Student: Which surface of the target does this binder cover?

Tutor: The target is sarcosine oxidase subunit gamma from Rhodobacterales. The helical, 78-residue minibinder covers its C-terminal tail and a neighboring patch of helix, loop and strand. All structures and binding effects here are computed by a model rather than measured.

Student: The target sequence is: MTKRGTSKMSETETASFPPLNGYITVSKDASIGMITLRGALNSKGLGLAVGKSLPKERSILDAKHMQVAWMSPDELMVLCPKENVAKLEADFQKSLESQHALVADVSDARAVFTLKGANVREVVAKLAPVDMAPGHFGTGEMRRTRFGQIAAAFWMTADDEVKIICFRSVAQYMYQQLCVCAAQGSELDLWT

The starting binder is: MSEIYKKLQKKFGSQMIFFNQLFLYIEAGDTEEFRQRARTLVYFFKKRGVSKEEIYEFFQNFDLSEEQEKILKEILDE

Here is the predicted structure of the unmutated complex.
């Protein structure tokens, strides 16, 4: 029953994560680049590298060509188009060279899923212990939590859109959970 | 199990499966995770016309901690 090893993950990845059209849609994003920044988060150098004030606890912000999510007191996640990762990583390395900071491209170590539809809030609420009621969670906020038993981070990009990041090693389990919760006929009708 | 528990399980059981993690939080004595999941379940019941008294009775089928009982009463008064 244990999932088979991932020695050929890249060759079968798209076949493993077909988009699901349930009462909301579930898809895996292949175009998002992810860079982790670790270090002293109150550093002026890090703020200059982002080009604005860093995100507050439990928030995500838009900068010019990236989003920056607060992950922990000593970690930020930068999200950008995958084709921009190499340049942004180099820019961060140079901007932070005088500091004790780690800059690492983690795009291939994470999976990102997109939930889209009028009922995305209730799909998250089926899996995560977060109050997803309209007005209680919205754009600009993020949470690190559990989806079922899987550690993940998520945020809303619009009232009808959620993005979820997890480790690639558990991406198949995350996908299966999301698809079960989004299946036609499983509606809870909590907020719509 | 109480009659209200059986009634709600019969009527909403297929939808209530999505709240199964709540029962793990009850057993563990968790408070914040219990709060968030319980708020969602209470809202689900209220939207379907289940009275505050029936919801309270439903939760009495579980061994809530003193903190969880307080949280539940706060939620029901929201």
């Amino acid at each position: 029953m244990t999932k088979r090893g991932t020695s050929k993950m890249s060759e079968t990845e798209t076949a493993s994560f077909p988009p699901l059209n349930g009462y909301i849609t579930v898809s895996k994003d292949a175009s998002i680049g992810m860079i982790t920044l670790r270090g002293a988060l109150n550093s002026k150098g890090l703020g200059l590298a982002v080009g604005k004030s860093l995100p507050k606890e439990r928030s995500i912000l838009d900068a010019k060509h990236m989003q920056v999510a607060w992950m922990s007191p000593d970690e930020l996640m930068v999200l950008c188009p995958k084709e921009n990762v190499a340049k942004l990583e180099a820019d961060f390395q140079k901007s932070l060279e005088s500091q004790h900071a780690l800059v690492a491209d983690v795009s291939d170590a994470r999976a990102v899923f997109t939930l889209k539809g009028a009922n995305v809030r209730e799909v998250v609420a089926k899996l995560a212990p977060v109050d997803m009621a309209p007005g209680h969670f919205g754009t600009g906020e993020m949470r690190r939590t559990r989806f079922g038993q899987i550690a993940a981070a998520f945020w809303m990009t619009a009232d009808d859109e959620v993005k979820i990041i997890c480790f690639r090693s558990v991406a198949q389990y995350m996908y299966q959970q999301l698809c079960v919760c989004a299946a036609q006929g499983s509606e809870l009708d909590l907020w719509t | 199990m109480s009659e209200i528990y059986k009634k709600l399980q019969k009527k909403f059981g297929s939808q209530m499966i999505f709240f199964n993690q709540l029962f793990l939080y009850i057993e563990a004595g968790d408070t914040e995770e219990f709060r968030q999941r319980a708020r969602t379940l209470v809202y689900f019941f209220k939207k379907r016309g289940v009275s505050k008294e029936e919801i309270y009775e439903f939760f009495q089928n579980f061994d809530l901690s003193e903190e969880q009982e307080k949280i539940l009463k706060e939620i029901l008064d929201e």

What does F18E/Y43V do? Binder F18 touches target K126, C181 and S186, while binder Y43 lies against W191 and hydrogen-bonds to L190's backbone.

Tutor: Predicted binding is essentially unchanged, so the starting design stays. E18 forms a salt bridge with K126 and touches L188, while V43 touches only L190. The charge pair may offset the lost aromatic contacts.

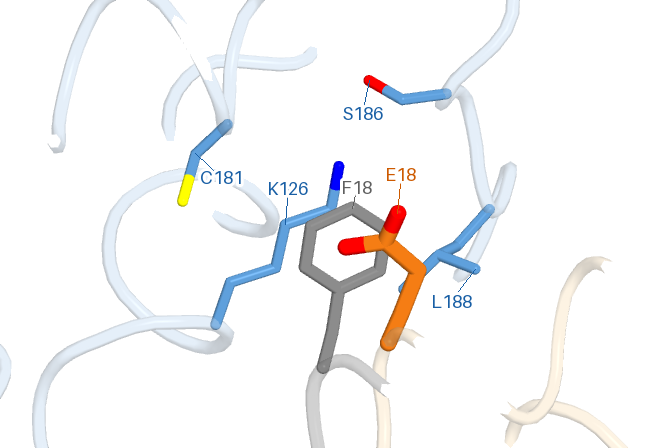
F18E beside target K126, C181, S186 and L188, with the old side chain gray, the new one orange and target residues blue. Each close-up shows one of several predicted models, with close polar atoms joined by dashes; the text counts only contacts that most of the models share.

Student: And Q15T/K47F? Binder Q15 hydrogen-bonds to the target backbone at E187, and K47 does so at D189, L190 and T192.

Tutor: The pair is expected to hurt badly, and the model cannot place the binder reliably. Phenylalanine cannot make lysine's hydrogen bonds, but either edit could be responsible.

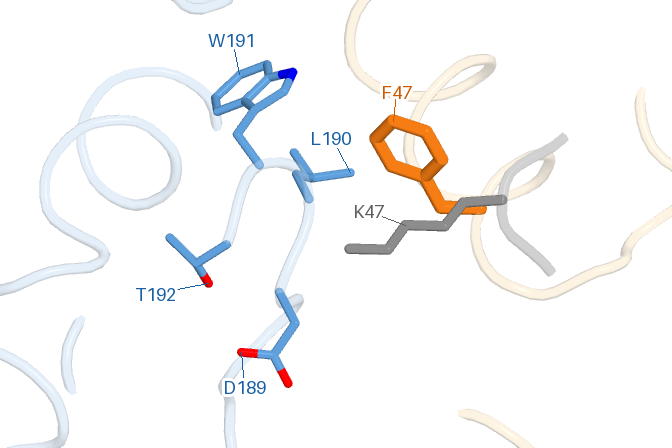
K47F beside target D189, L190, W191 and T192.

Student: What about R37E, in helix 3? The arginine hydrogen-bonds to the backbone of target A125, K126 and L127.

Tutor: Predicted binding is sharply reduced, with no dependable pose. Those backbone carbonyls probably form an electronegative site that repels glutamate.

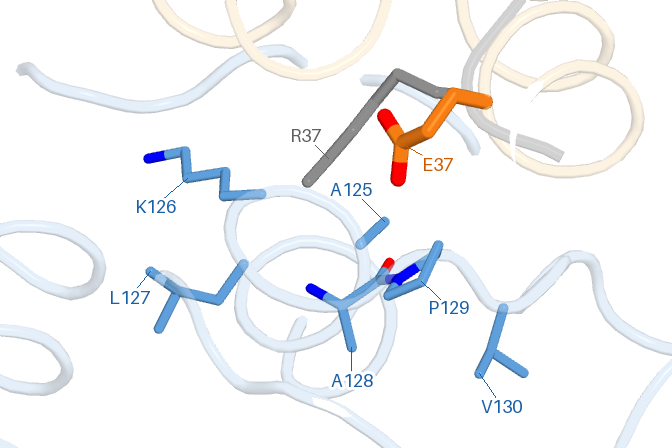
R37E beside target residues A125 through V130.

Student: How does Q15Y/R39K fare? Binder Q15 meets target E187 and L188, while R39 only grazes D131.

Tutor: This variant is far less likely to bind, by the model, and its placement is uncertain. Tyrosine is the more drastic substitution, though the pair cannot isolate it.

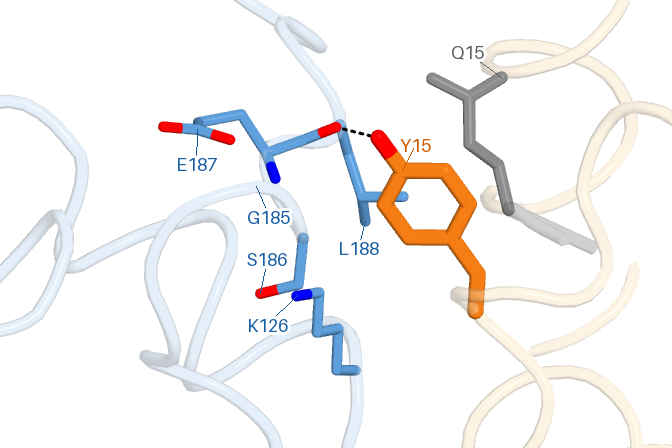
Q15Y beside target K126 and G185 through L188.

Student: And F18D/E33V? Binder F18 rests against target K126, C181 and S186, and E33 against P129.

Tutor: It is predicted to be strongly deleterious, leaving no trustworthy pose. Aspartate may be too short to reach K126 as glutamate does, or losing E33 may matter.

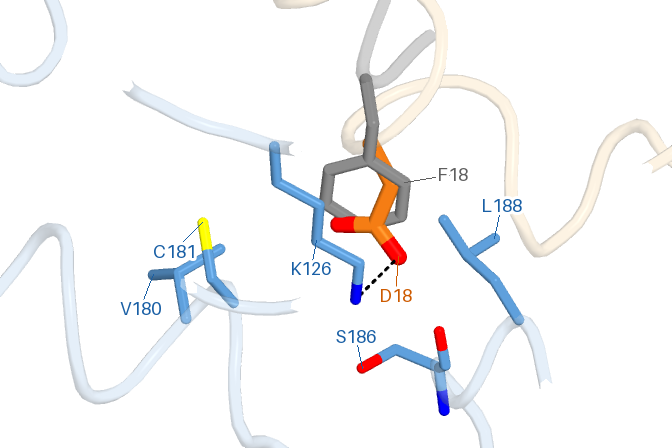
F18D beside target K126, V180, C181, S186 and L188.

Student: What about Q36E/Y56F? Binder Q36 touches target P129, V130 and D131, hydrogen-bonding to D131's backbone. Y56, in helix 4, has no consistent target contact.

Tutor: Predicted binding is improved, making this the best design so far. E36 still touches P129 and V130 but sits near the like-charged D131, and F56 stays off the interface. The contacts don't explain the gain.

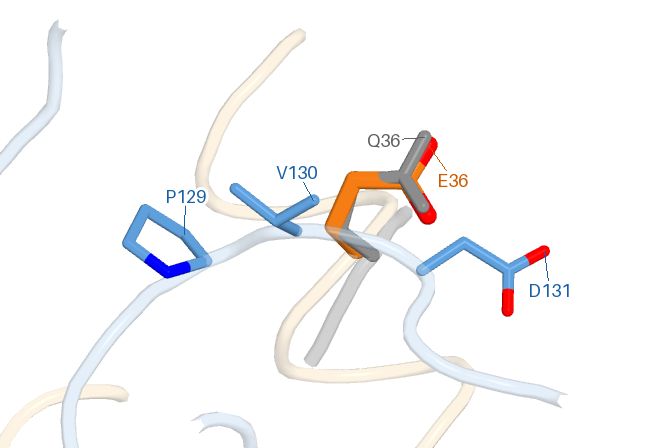
Q36E beside target P129, V130 and D131.

Student: Building on that, what if E36Y replaces the glutamate against P129 and V130?

Tutor: That is expected to hurt. The binder's position becomes unclear, perhaps because the ring is too bulky for this target loop.

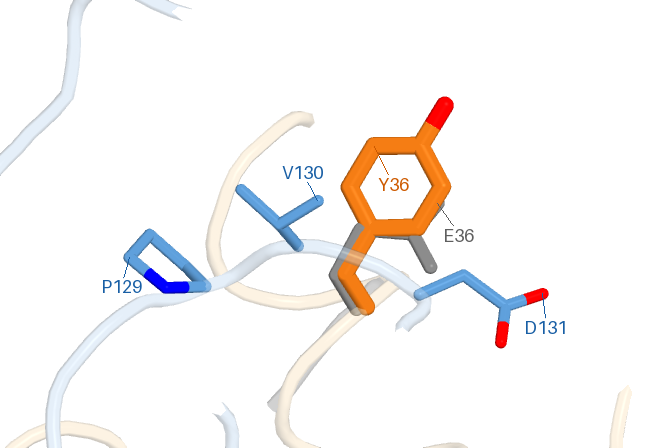
E36Y laid onto the earlier design's pose, beside target P129, V130 and D131.

Student: And Q15Y alone? Binder Q15 now touches target L188.

Tutor: Predicted binding is greatly reduced, and no reliable pose emerges. Tyrosine suffices to do the damage, possibly by crowding the target's tail.

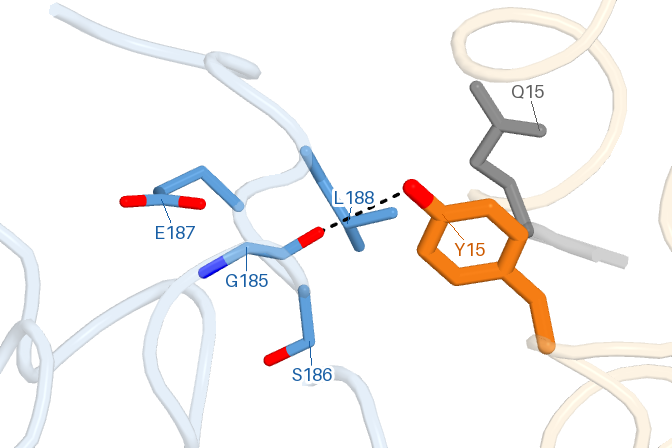
Q15Y beside target G185, S186, E187 and L188.

Student: What does E32D/E33Q do? Binder E32 forms a salt bridge with target R58, and E33 with R146 while touching P129.

Tutor: It is predicted to be deleterious. Q33 keeps the P129 contact, but both bridges disappear, suggesting that these arginines need partners with both reach and negative charge.

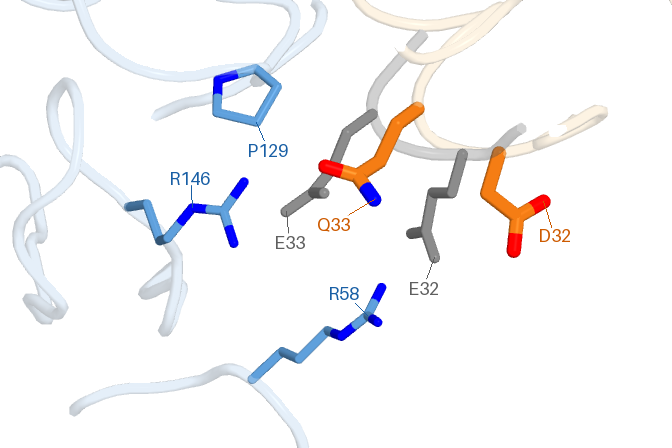
E32D/E33Q beside target R58, P129 and R146.

Student: How about Q15K/R37Q? Binder Q15 touches target L188, and R37 bonds to the backbone from A125 to L127.

Tutor: Together they are expected to help, and both carry forward. K15 adds a hydrogen bond to E187's backbone, while Q37 only brushes A125, A128 and P129. Binder E36 gains a salt bridge with target R143 and a bond to D131's backbone. These gains may outweigh the arginine's lost bonds.

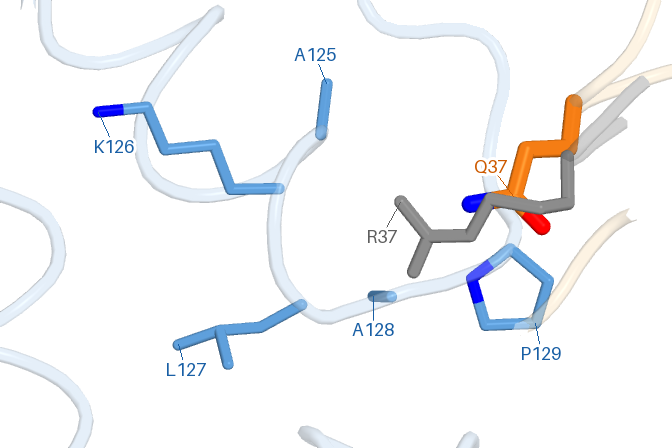
R37Q beside target residues A125 through P129.

Student: And F44Y, where the helix 3 phenylalanine leans on target L190?

Tutor: It is predicted to be neutral, so F44 stays. Y44 touches L188 and L190, and binder K15 and Y25 gain bonds to the target backbone, with no evident benefit. Either ring seems adequate.

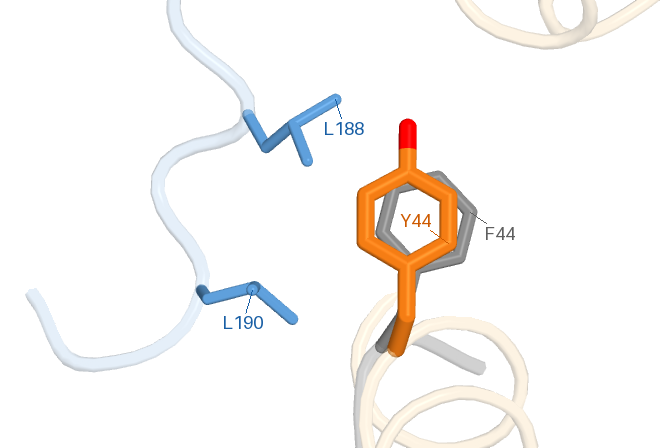
F44Y beside target L188 and L190.

Student: What about E36L/R39V? Binder E36 engages target V130, D131 and R143, and R39 lies against D131.

Tutor: By the model, this variant is much less likely to bind and has no settled pose. Hydrophobic side chains probably suit this charged patch poorly, though their separate effects are unknown.

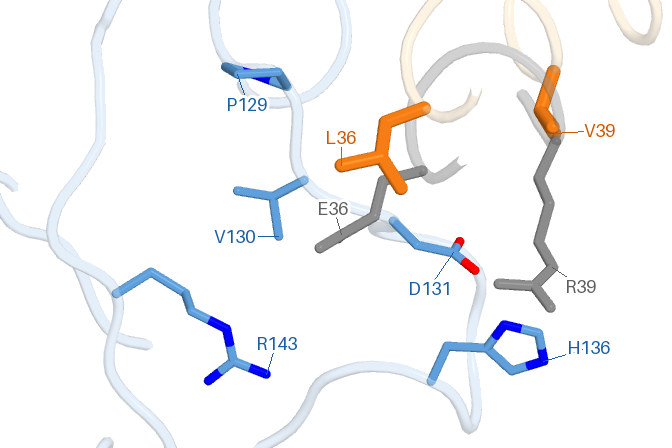
E36L/R39V beside target P129, V130, D131, H136 and R143.

Student: And K15Q/E36Q, restoring the original glutamines? Binder K15 bonds to target E187's backbone, and E36 pairs with R143.

Tutor: Predicted binding is reduced. Q15 still touches L188 and Q36 still bonds to D131's backbone, but both interactions you name are lost. A new bridge from binder D30 to target R146 apparently cannot compensate.

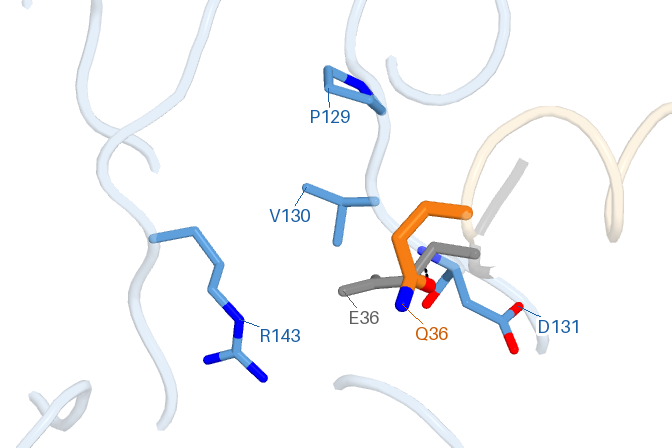
E36Q beside target P129, V130, D131 and R143.

Student: What does K15Y/K47G do? Both lysines hydrogen-bond to the target tail's backbone, K15 at E187 and K47 at D189 and L190.

Tutor: It is expected to hurt severely, with no credible placement. That fits the earlier tyrosine variants at 15, and glycine may also loosen helix 3.

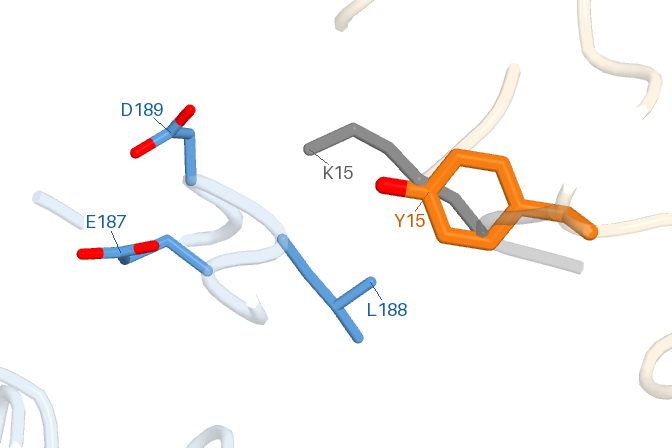
K15Y laid onto the earlier design's pose, beside target E187, L188 and D189.

Student: And K47Y alone, replacing the lysine bonded to D189 and L190?

Tutor: The edit is predicted to be deleterious. Y47 touches D189 and hydrogen-bonds to T192, which seems a poor exchange for lysine's backbone bonds.

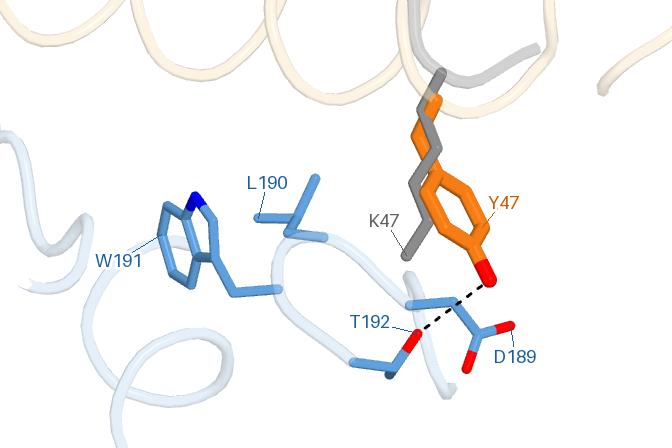
K47Y beside target D189, L190, W191 and T192.

Student: What about Q9K, in helix 1, where the glutamine has no lasting target contact?

Tutor: Predicted binding is about the same, and Q9 stays. Small contact gains appear elsewhere, but K9 also sits off the interface, which probably explains the indifference.

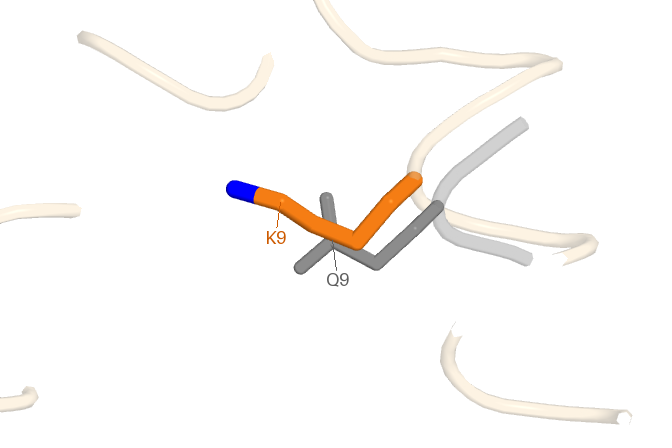
Q9K, with no target residue close enough to draw.

Student: And L22M, in helix 2? That leucine makes no regular contact with the target either.

Tutor: Predicted binding is greatly improved, and the edit is kept. M22 reaches target L190, which binder Y43 releases. Binder F12 now meets L188, and K15 adds contacts with G185 and S186. Methionine's longer, flexible chain probably seats the hydrophobic tail more snugly.

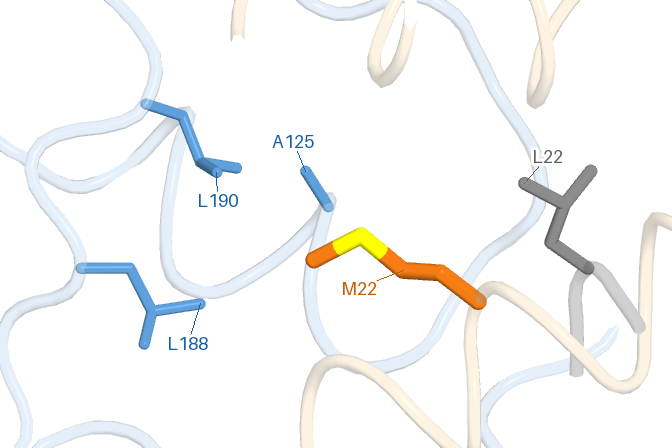
L22M beside target A125, L188 and L190.

Student: Which design is best overall?

Tutor: The one carrying Q15K/L22M/Q36E/R37Q/Y56F, which has a confidently modelled interface and is predicted to bind far better than the start. Its sequence is: MSEIYKKLQKKFGSKMIFFNQMFLYIEAGDTEEFREQARTLVYFFKKRGVSKEEIFEFFQNFDLSEEQEKILKEILDE

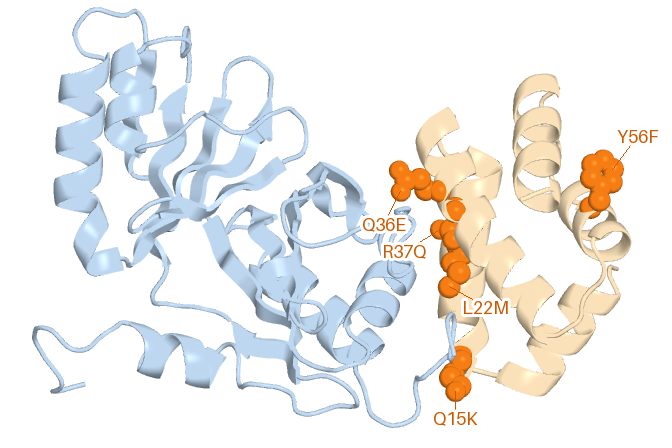
The final complex, with the target pale blue, the binder pale orange and side chains that differ from the start as orange spheres.

Student: So what does this target want from a binder?

Tutor: The predictions favor a hydrophobic cradle for the target's tail: binder F12, F18 and F19 around L188, and M22 and F44 against L190. Methionine at 22 is the clearest single gain. Lysines at binder positions 15 and 47 flank the cradle and hydrogen-bond to the tail's backbone.

On the neighboring patch, binder Y25 covers target P129, and the predictions favor glutamates at 32, 33 and 36 facing target R58, R143 and R146. They disfavor tyrosine at binder positions 15, 36 and 47, and glutamate at 37, where glutamine is tolerated alongside K15. Shortening or neutralizing the salt-bridging glutamates also looks costly, though that evidence comes mostly from paired edits.